Nanobody mutations against a polyketide cyclase

A histidine sits on a strand among valines and leucines, a polar side chain in an oily part of the target, a polyketide cyclase from Pseudomonadota. Nearby are a tryptophan-bearing helix rich in charged residues and several loops. The binder is a nanobody.

Target sequence: MSVVIGASFDKVYGFLADPANLPLWASGLSRSHLESAGPGDDNTSHWWLEAPVGRVLVRYSRSNPFGVVDHWVVLPDGNEVYVPMRVCSLSGQGCSVVLSLIRQPWMSEEDYERDARWVREDLQRLQQLMAQGT

Starting nanobody: QVQLVESGGGLVQAGDSLRLSCAASGLTIGSAEMGWFRQAPGREREFVASISPLGNTEYGTDSVKGRFAISRDNAKNTMYLQMNSLKPEDTAVYYCAAERRWRGVPAVKYWGQGTQVTVSS

Structure prediction before any mutation:
Amino acid sequence: MSVVIGASFDKVYGFLADPANLPLWASGLSRSHLESAGPGDDNTSHWWLEAPVGRVLVRYSRSNPFGVVDHWVVLPDGNEVYVPMRVCSLSGQGCSVVLSLIRQPWMSEEDYERDARWVREDLQRLQQLMAQGT
Amino acid sequence: QVQLVESGGGLVQAGDSLRLSCAASGLTIGSAEMGWFRQAPGREREFVASISPLGNTEYGTDSVKGRFAISRDNAKNTMYLQMNSLKPEDTAVYYCAAERRWRGVPAVKYWGQGTQVTVSS
């Protein structure tokens, strides 16, 4: 799934590369804030976050030149949800934000389709946020 | 703790209007998918209307579309259902619902206690 954003790569990547900004565009994280969950590792920073199911650990990709903003959500039961995301420069001005929604083993087809609809709306929210102050 | 409290139900005559309210606490309604469902005696719960975080609305049937309007007031953290041209077939308990999702994470859904709407002929 993807959205085209009429803002520079640096603006969009700079926003998405900061895990503290997740609640600003992911509507399911309303009233959440991120707290450090320790030093992390070479490739990821680690954060506590209040998700709909409760407190989760998020591993978030560190800054990189490829536009990668991958994250892994560790659920309370220990299962891990991988969320691959990337900011891709377009010719001229603008970028594309790509998110792959991976169907989890516990998801029914209906759950997956509802998640996909929520992702499309959250990406539209991100597009609106990046357009402000144009 | 999340609470959803419906109000505004009652007994009315066919052709009348009612506005239902759903006051939310412990949840920001502008960041949830908010919805109305209804259940008549001996029938399954039926989808009536919903409003997404971005404000996109959906309605359950053609007979509801055009007569009912869902809206919200984010400052009051309250959702509404305006019901016009009421018919006896609209008689039901009306429920407020909220759902929070974050991609790949299990969703959580909340329900109100319900408010009775009775439409006499």

Every structure and outcome here is a computer prediction, judged where the two proteins meet, and none is a measurement. Numbering runs sequentially along each chain and follows no antibody scheme. Mutations are always in the nanobody, and each mutant is built on and compared with the running best, initially the starting design.

Q: In CDR1, Glu33 forms a salt bridge with target Arg114 and leans on Trp118. In CDR2, Ser52 hydrogen-bonds to target Glu121, while Leu54 lies against Glu121 and Gln124. What do E33Q, S52Y and L54K do together?

A: The calculation strongly disfavors them, and no reliable binding pose emerges. Losing a charge pair while enlarging a small polar residue may be responsible, but the effects cannot be separated.

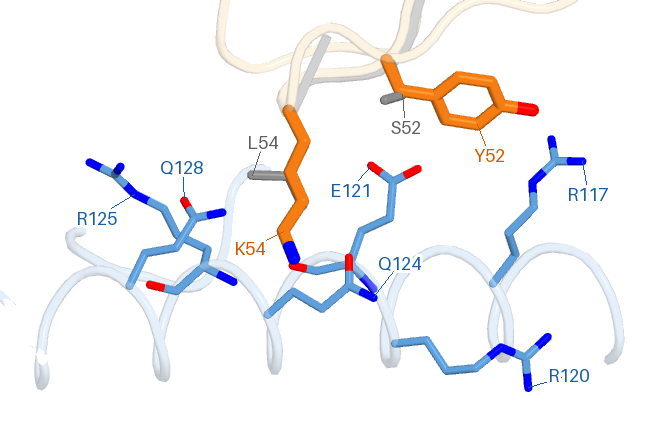
L54K and S52Y overlaid on the earlier pose near target Glu121, Gln124 and Arg125, with old side chains gray, new ones orange and target residues blue. Here and below, any dashes link polar atoms that lie close in one sampled model; only those that persist from model to model count as bonds in the text.

Q: Arg103 in CDR3 reaches among target Trp25, Val83, Leu99 and Val119 and hydrogen-bonds to His71. How does R103Y fare?

A: It is predicted to be very harmful, leaving the nanobody without a dependable placement. The pocket probably suits a long, flexible chain with a charged tip better than a rigid ring.

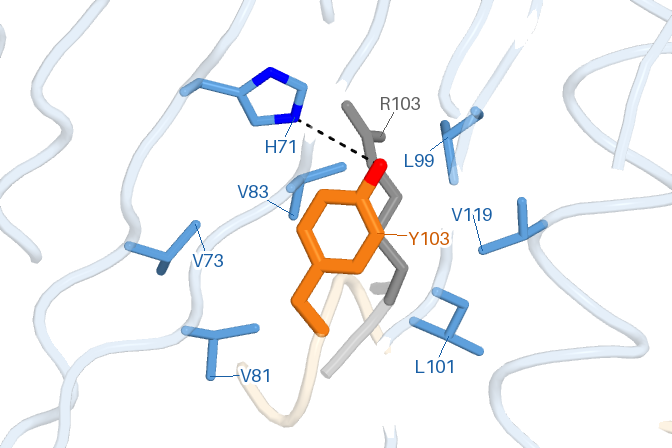
R103Y beside target His71, Val83, Leu99 and Val119.

Q: Pro53 in CDR2 rests on target Ser27 and Trp118, Leu54 on Glu121 and Gln124, and Arg103 occupies the His71 pocket. What follows from P53L, L54G and R103N?

A: This mutant is heavily disfavored, and its pose is uncertain. Asparagine may be too short for the pocket, though the other mutations could also loosen CDR2.

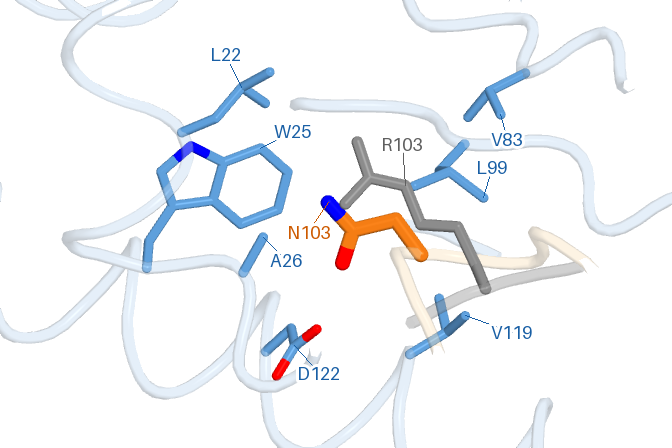
R103N with target Trp25, Val83, Leu99 and Asp122.

Q: R103K keeps the positive charge of the arginine that meets target His71 and its hydrophobic neighbors. What is the effect?

A: It is predicted to be harmful. Lysine still bonds to His71 and touches Val83 and Leu99, but loses Trp25 and Val119. Elsewhere, binder Pro106 gains target Trp106, and binder Thr28 loses its bond to target Arg31. Arginine's broad, flat tip likely fills the space better.

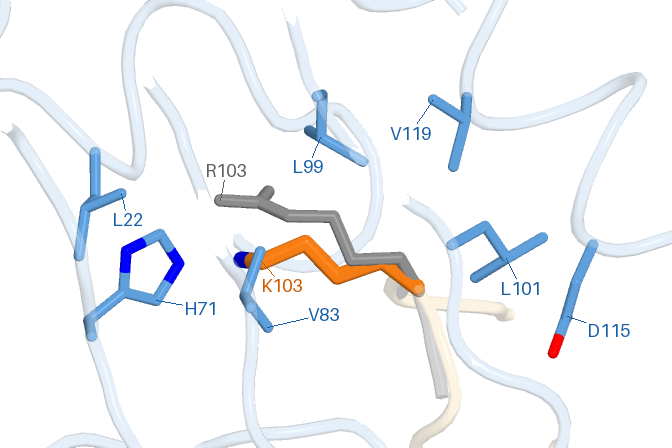
R103K among target His71, Val83, Leu99 and Val119.

Q: Arg101 in CDR3 forms salt bridges with target Asp111 and Asp115, bonds to the Asp111 backbone, and lies against Trp118 and the like-charged Arg114. Further along, Pro106 touches target Val53 and Leu75, and Val108 touches Pro52 and Val53. What about R101D, P106L and V108L?

A: The calculation goes strongly against them and finds no trustworthy pose. An aspartate facing target aspartates is a plausible cause, although replacing proline could also reshape the loop.

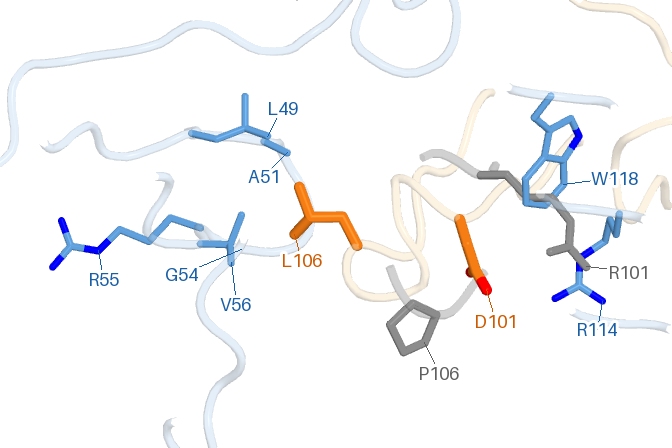
R101D and P106L, with target Leu49, Ala51, Arg114 and Trp118.

Q: Leu54 contacts target Glu121 and Gln124, Asn56 in CDR2 only grazes Glu121, and Arg103 bonds to His71. How do L54Y, N56K and R103Y fare together?

A: They are predicted to be very harmful, with no convincing complex. R103Y did as much alone, so this says little about the CDR2 mutations.

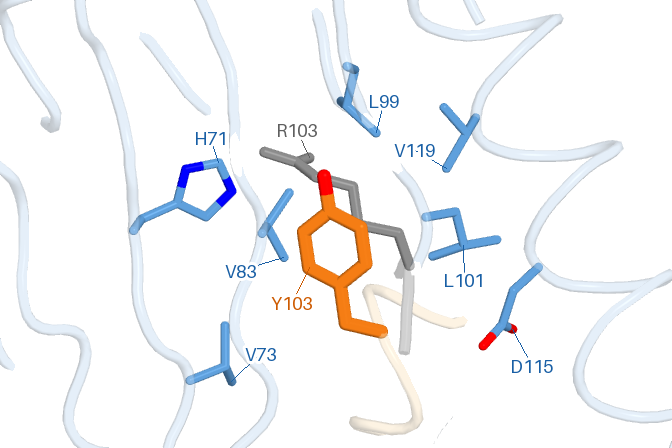
R103Y near target His71, Val73, Val83 and Leu99.

Q: Trp102 in CDR3 nestles against target Leu29, Leu49, Ala51, Pro52 and Val73. What happens with W102M?

A: It is sharply disfavored, and the model cannot place the nanobody reliably. Methionine is hydrophobic too, so the missing feature may be a flat aromatic ring.

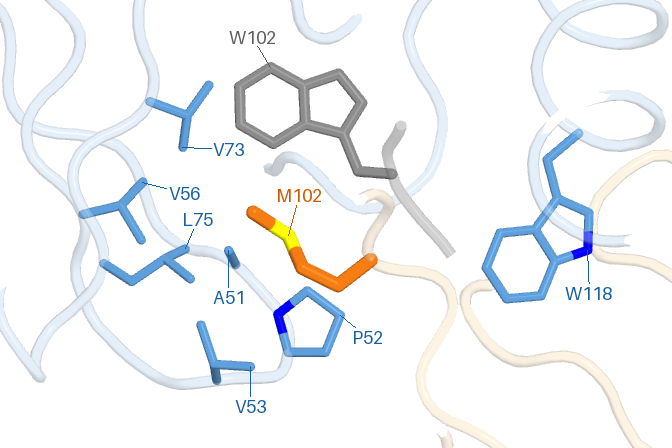
W102M beside target Ala51, Pro52, Val53 and Val73.

Q: Gly104 in CDR3 hydrogen-bonds through its backbone to target Asp115. What does G104K do?

A: The prediction is of great harm, with no settled pose. Although lysine could in principle pair with the aspartate, the loop probably needs glycine's small size or backbone freedom.

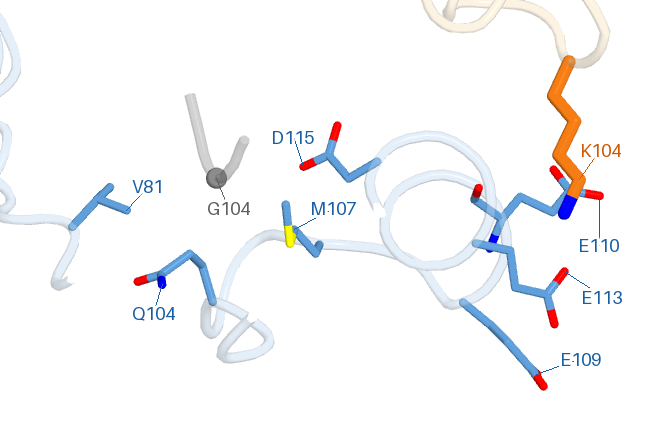
G104K overlaid on the earlier pose near target Val81, Gln104, Met107 and Asp115.

Q: Ser31 in CDR1 bonds to target Ser30, Glu99 in CDR3 pairs with target Arg114, and Gly104 bonds to Asp115. What comes of S31V, E99Q and G104H?

A: The calculation strongly disfavors this mutant, whose placement is unreliable. A second bulky replacement for glycine fits the crowding idea, but the lost hydroxyl and charge may also matter.

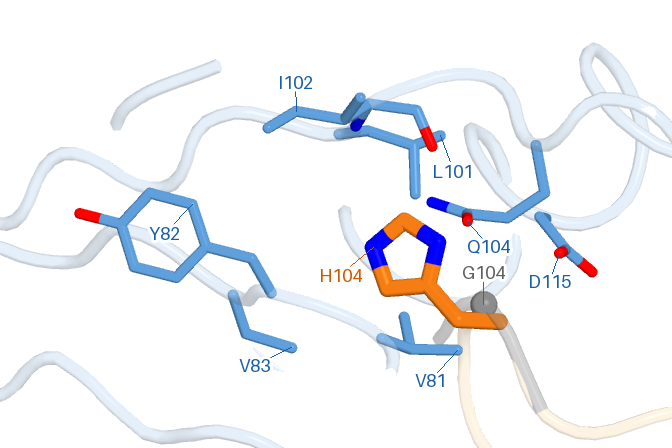
G104H with target Val81, Val83, Leu101 and Asp115.

Q: Leu27 in CDR1 just brushes target Arg31. How does L27D compare?

A: It is predicted to be harmless, with no clear gain, and is not kept. Aspartate finds no lasting partner, and binder Leu54 loses target Gln124. The position seems too peripheral to form a salt bridge.

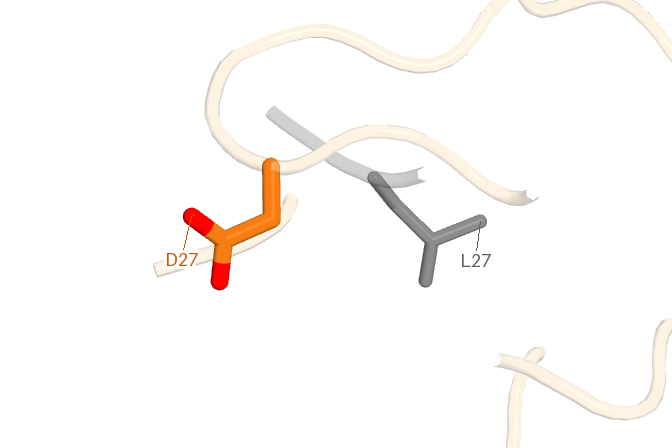
L27D, with no target residue near enough to be drawn.

Q: Val105 in CDR3 sits against target Val53, Val73 and Leu75. What is the result of V105F?

A: It is heavily disfavored, and no dependable pose is found. This hydrophobic patch probably has room for valine but not for a phenyl ring.

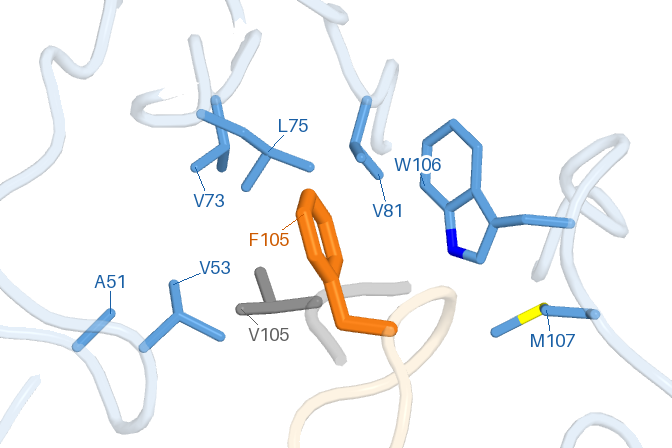
V105F overlaid on the earlier pose among target Val53, Val73, Leu75 and Val81.

Q: Gly30 in CDR1 has no lasting contact with the target. What does G30T do?

A: The calculation favors it, and it becomes the running best. Threonine only skims target Ser27. Binder Pro106 gains target Trp106, while binder Ser31 loses its bond to target Ser30. These contacts do not readily explain the gain; threonine may steady the loop.

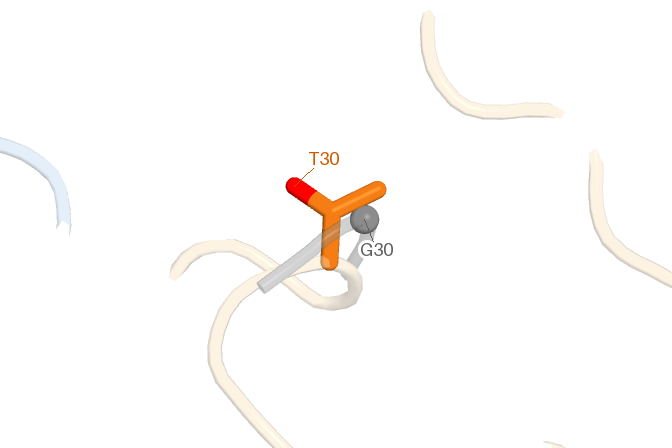
G30T, with no target residue within drawing range.

Q: With Thr30 in place, Leu54 still lies against target Glu121 and Gln124. How does L54Y fare alone?

A: It is predicted to be harmful and is not kept. Tyrosine touches target Ser27, Glu121, Asp122 and Arg125 and hydrogen-bonds to Asp122, while leaving Gln124. The wider contact does not account for the setback, and shows that touching more need not mean fitting better.

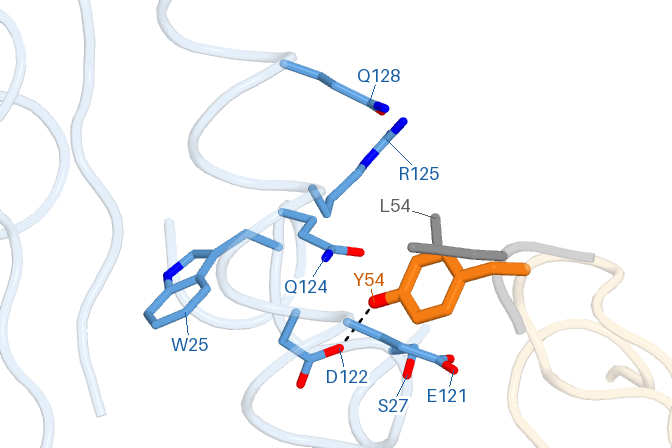
L54Y near target Ser27, Glu121, Asp122 and Arg125.

Q: Arg103 still contacts target Trp25, His71, Val83, Leu99 and Val119. What does R103Y do on the Thr30 background?

A: Again it is strongly disfavored, without a credible pose. The CDR1 change apparently does nothing to ease a ring into this pocket.

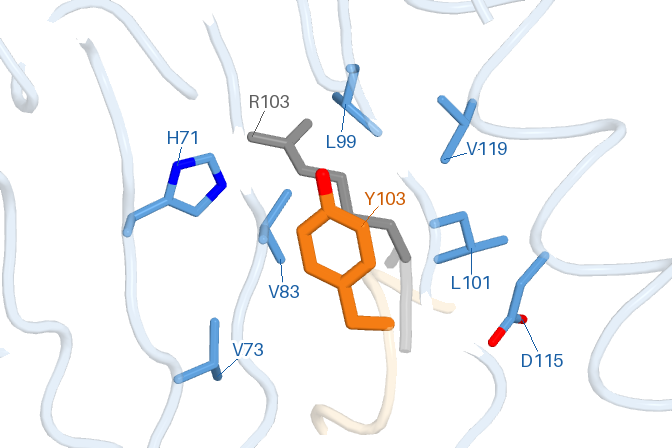
R103Y among target His71, Val83, Leu99 and Val119.

Q: Glu33 now pairs with target Arg114 and Arg117 and touches Trp118. Leu54 meets Glu121 and Gln124, and Val105 meets Val53, Val73 and Leu75. What about E33R, L54N and V105T?

A: Together they are predicted to be very harmful, and the pose becomes uncertain. Arginine facing arginines, or a hydroxyl in an oily patch, could be responsible; no mutation is isolated.

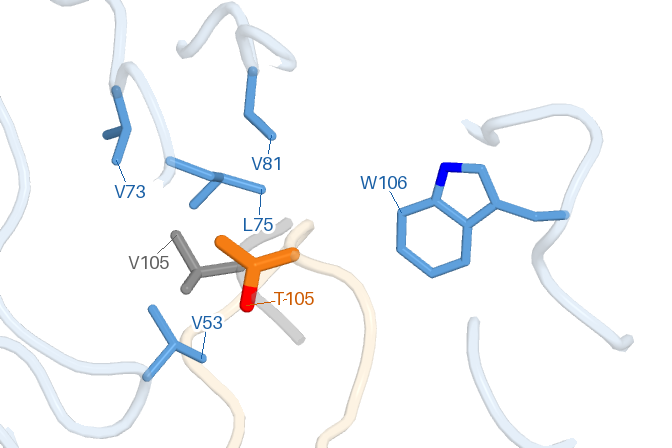
V105T beside target Val53, Val73, Leu75 and Val81.

Q: Thr28 in CDR1 bonds to target Arg31, Ser31 rests against target Ser30, and Val108 touches target Pro52 and Val53. How do T28S, S31Q and V108R compare?

A: They are predicted to be harmless but no real help, so the running best stands. Ser28 has no steady partner, Gln31 bonds to the target Leu29 backbone, and Arg108 retains only Pro52. Binder Trp102 gains target Val58. These positions seem tolerant, though gains and losses may cancel.

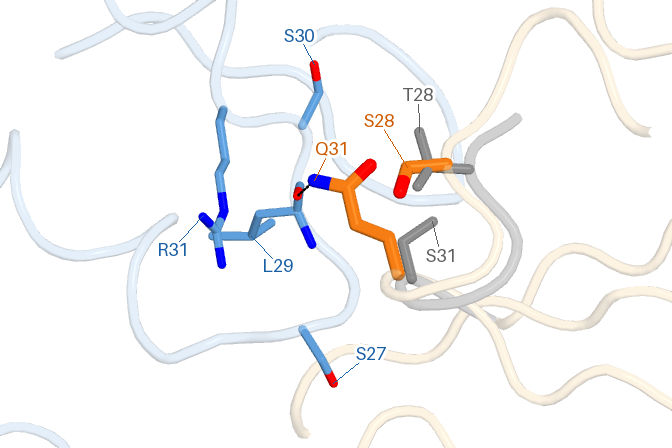
S31Q and T28S near target Ser27, Leu29, Ser30 and Arg31.

Q: Leu54 touches target Glu121 and Gln124. Arg100 in CDR3 bonds to the target Gly28 backbone and leans on Pro52, and Trp102 now contacts target Leu22, Leu29, Leu49, Ala51, Pro52 and Val73. What do L54Y, R100W and W102Y do together?

A: The combination is favored by the calculation and becomes the running best. Tyr54 bonds to target Ser27 and Asp122 and lies against Glu121 and Arg125. Trp100 keeps the Gly28 bond and covers Ala51, Pro52 and Val53. Tyr102 retains Leu29 and Val73 and bonds to His71.

Elsewhere, binder Thr30 gains a bond to target Ser30, while Thr28 and Ser52 lose their hydrogen bonds and Arg103 leaves target Trp25. Trp100 may take over surface that the smaller Tyr102 vacates. Since L54Y was disfavored alone, its effect either depends on context or is outweighed, and no single mutation can be credited.

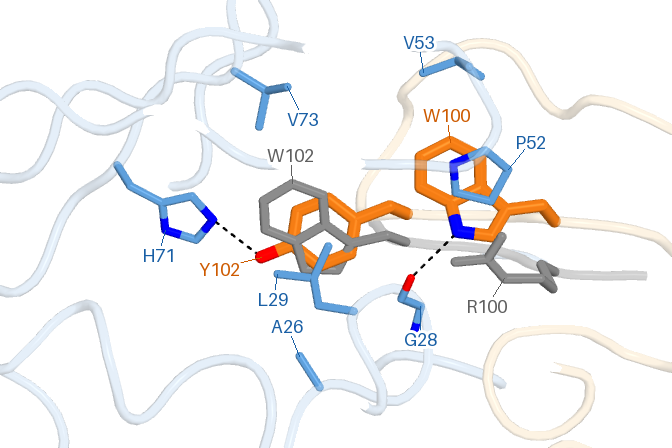
W102Y and R100W with target Gly28, Leu29, Pro52, His71 and Val73.

The overall best carries G30T, L54Y, R100W and W102Y. The calculation favors it by a wide margin over the start and models its interface with confidence.

Final nanobody: QVQLVESGGGLVQAGDSLRLSCAASGLTITSAEMGWFRQAPGREREFVASISPYGNTEYGTDSVKGRFAISRDNAKNTMYLQMNSLKPEDTAVYYCAAEWRYRGVPAVKYWGQGTQVTVSS

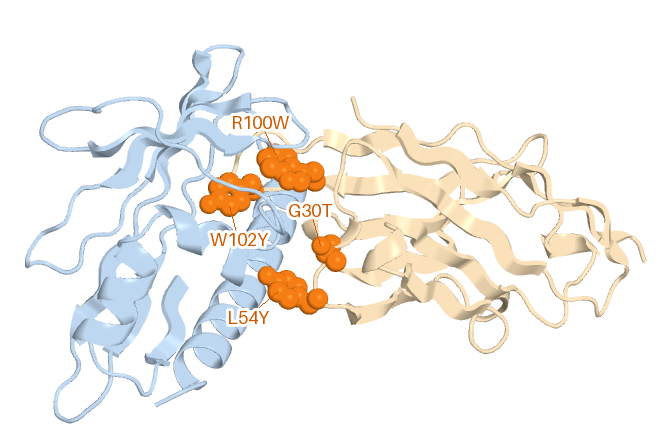
The whole final complex, with the target pale blue, the binder pale orange and side chains that differ from the start as orange spheres.

The predictions favor an interface carried by CDR3. Binder position 103 prefers arginine, which in the final model lies against target Val83, Leu99 and Val119 and pairs with Asp122. Position 102 appears to need an aromatic ring, 104 a glycine, and 105 a compact hydrophobic side chain against target Val73 and Leu75. Binder Arg101 complements target Asp111 and Asp115, and Glu99 complements Arg114, although neither was tested alone.

Around that core, the calculation favors Thr30 and, as a set, Tyr54, Trp100 and Tyr102, which meet the target at Asp122, the Pro52 loop and His71 respectively. It argues against replacing Arg103, even with lysine, against bulk at 104 or 105, against methionine at 102, and against adding Tyr54 on its own. Charge reversals facing the target's charged helix also look risky, though they appear only alongside other mutations.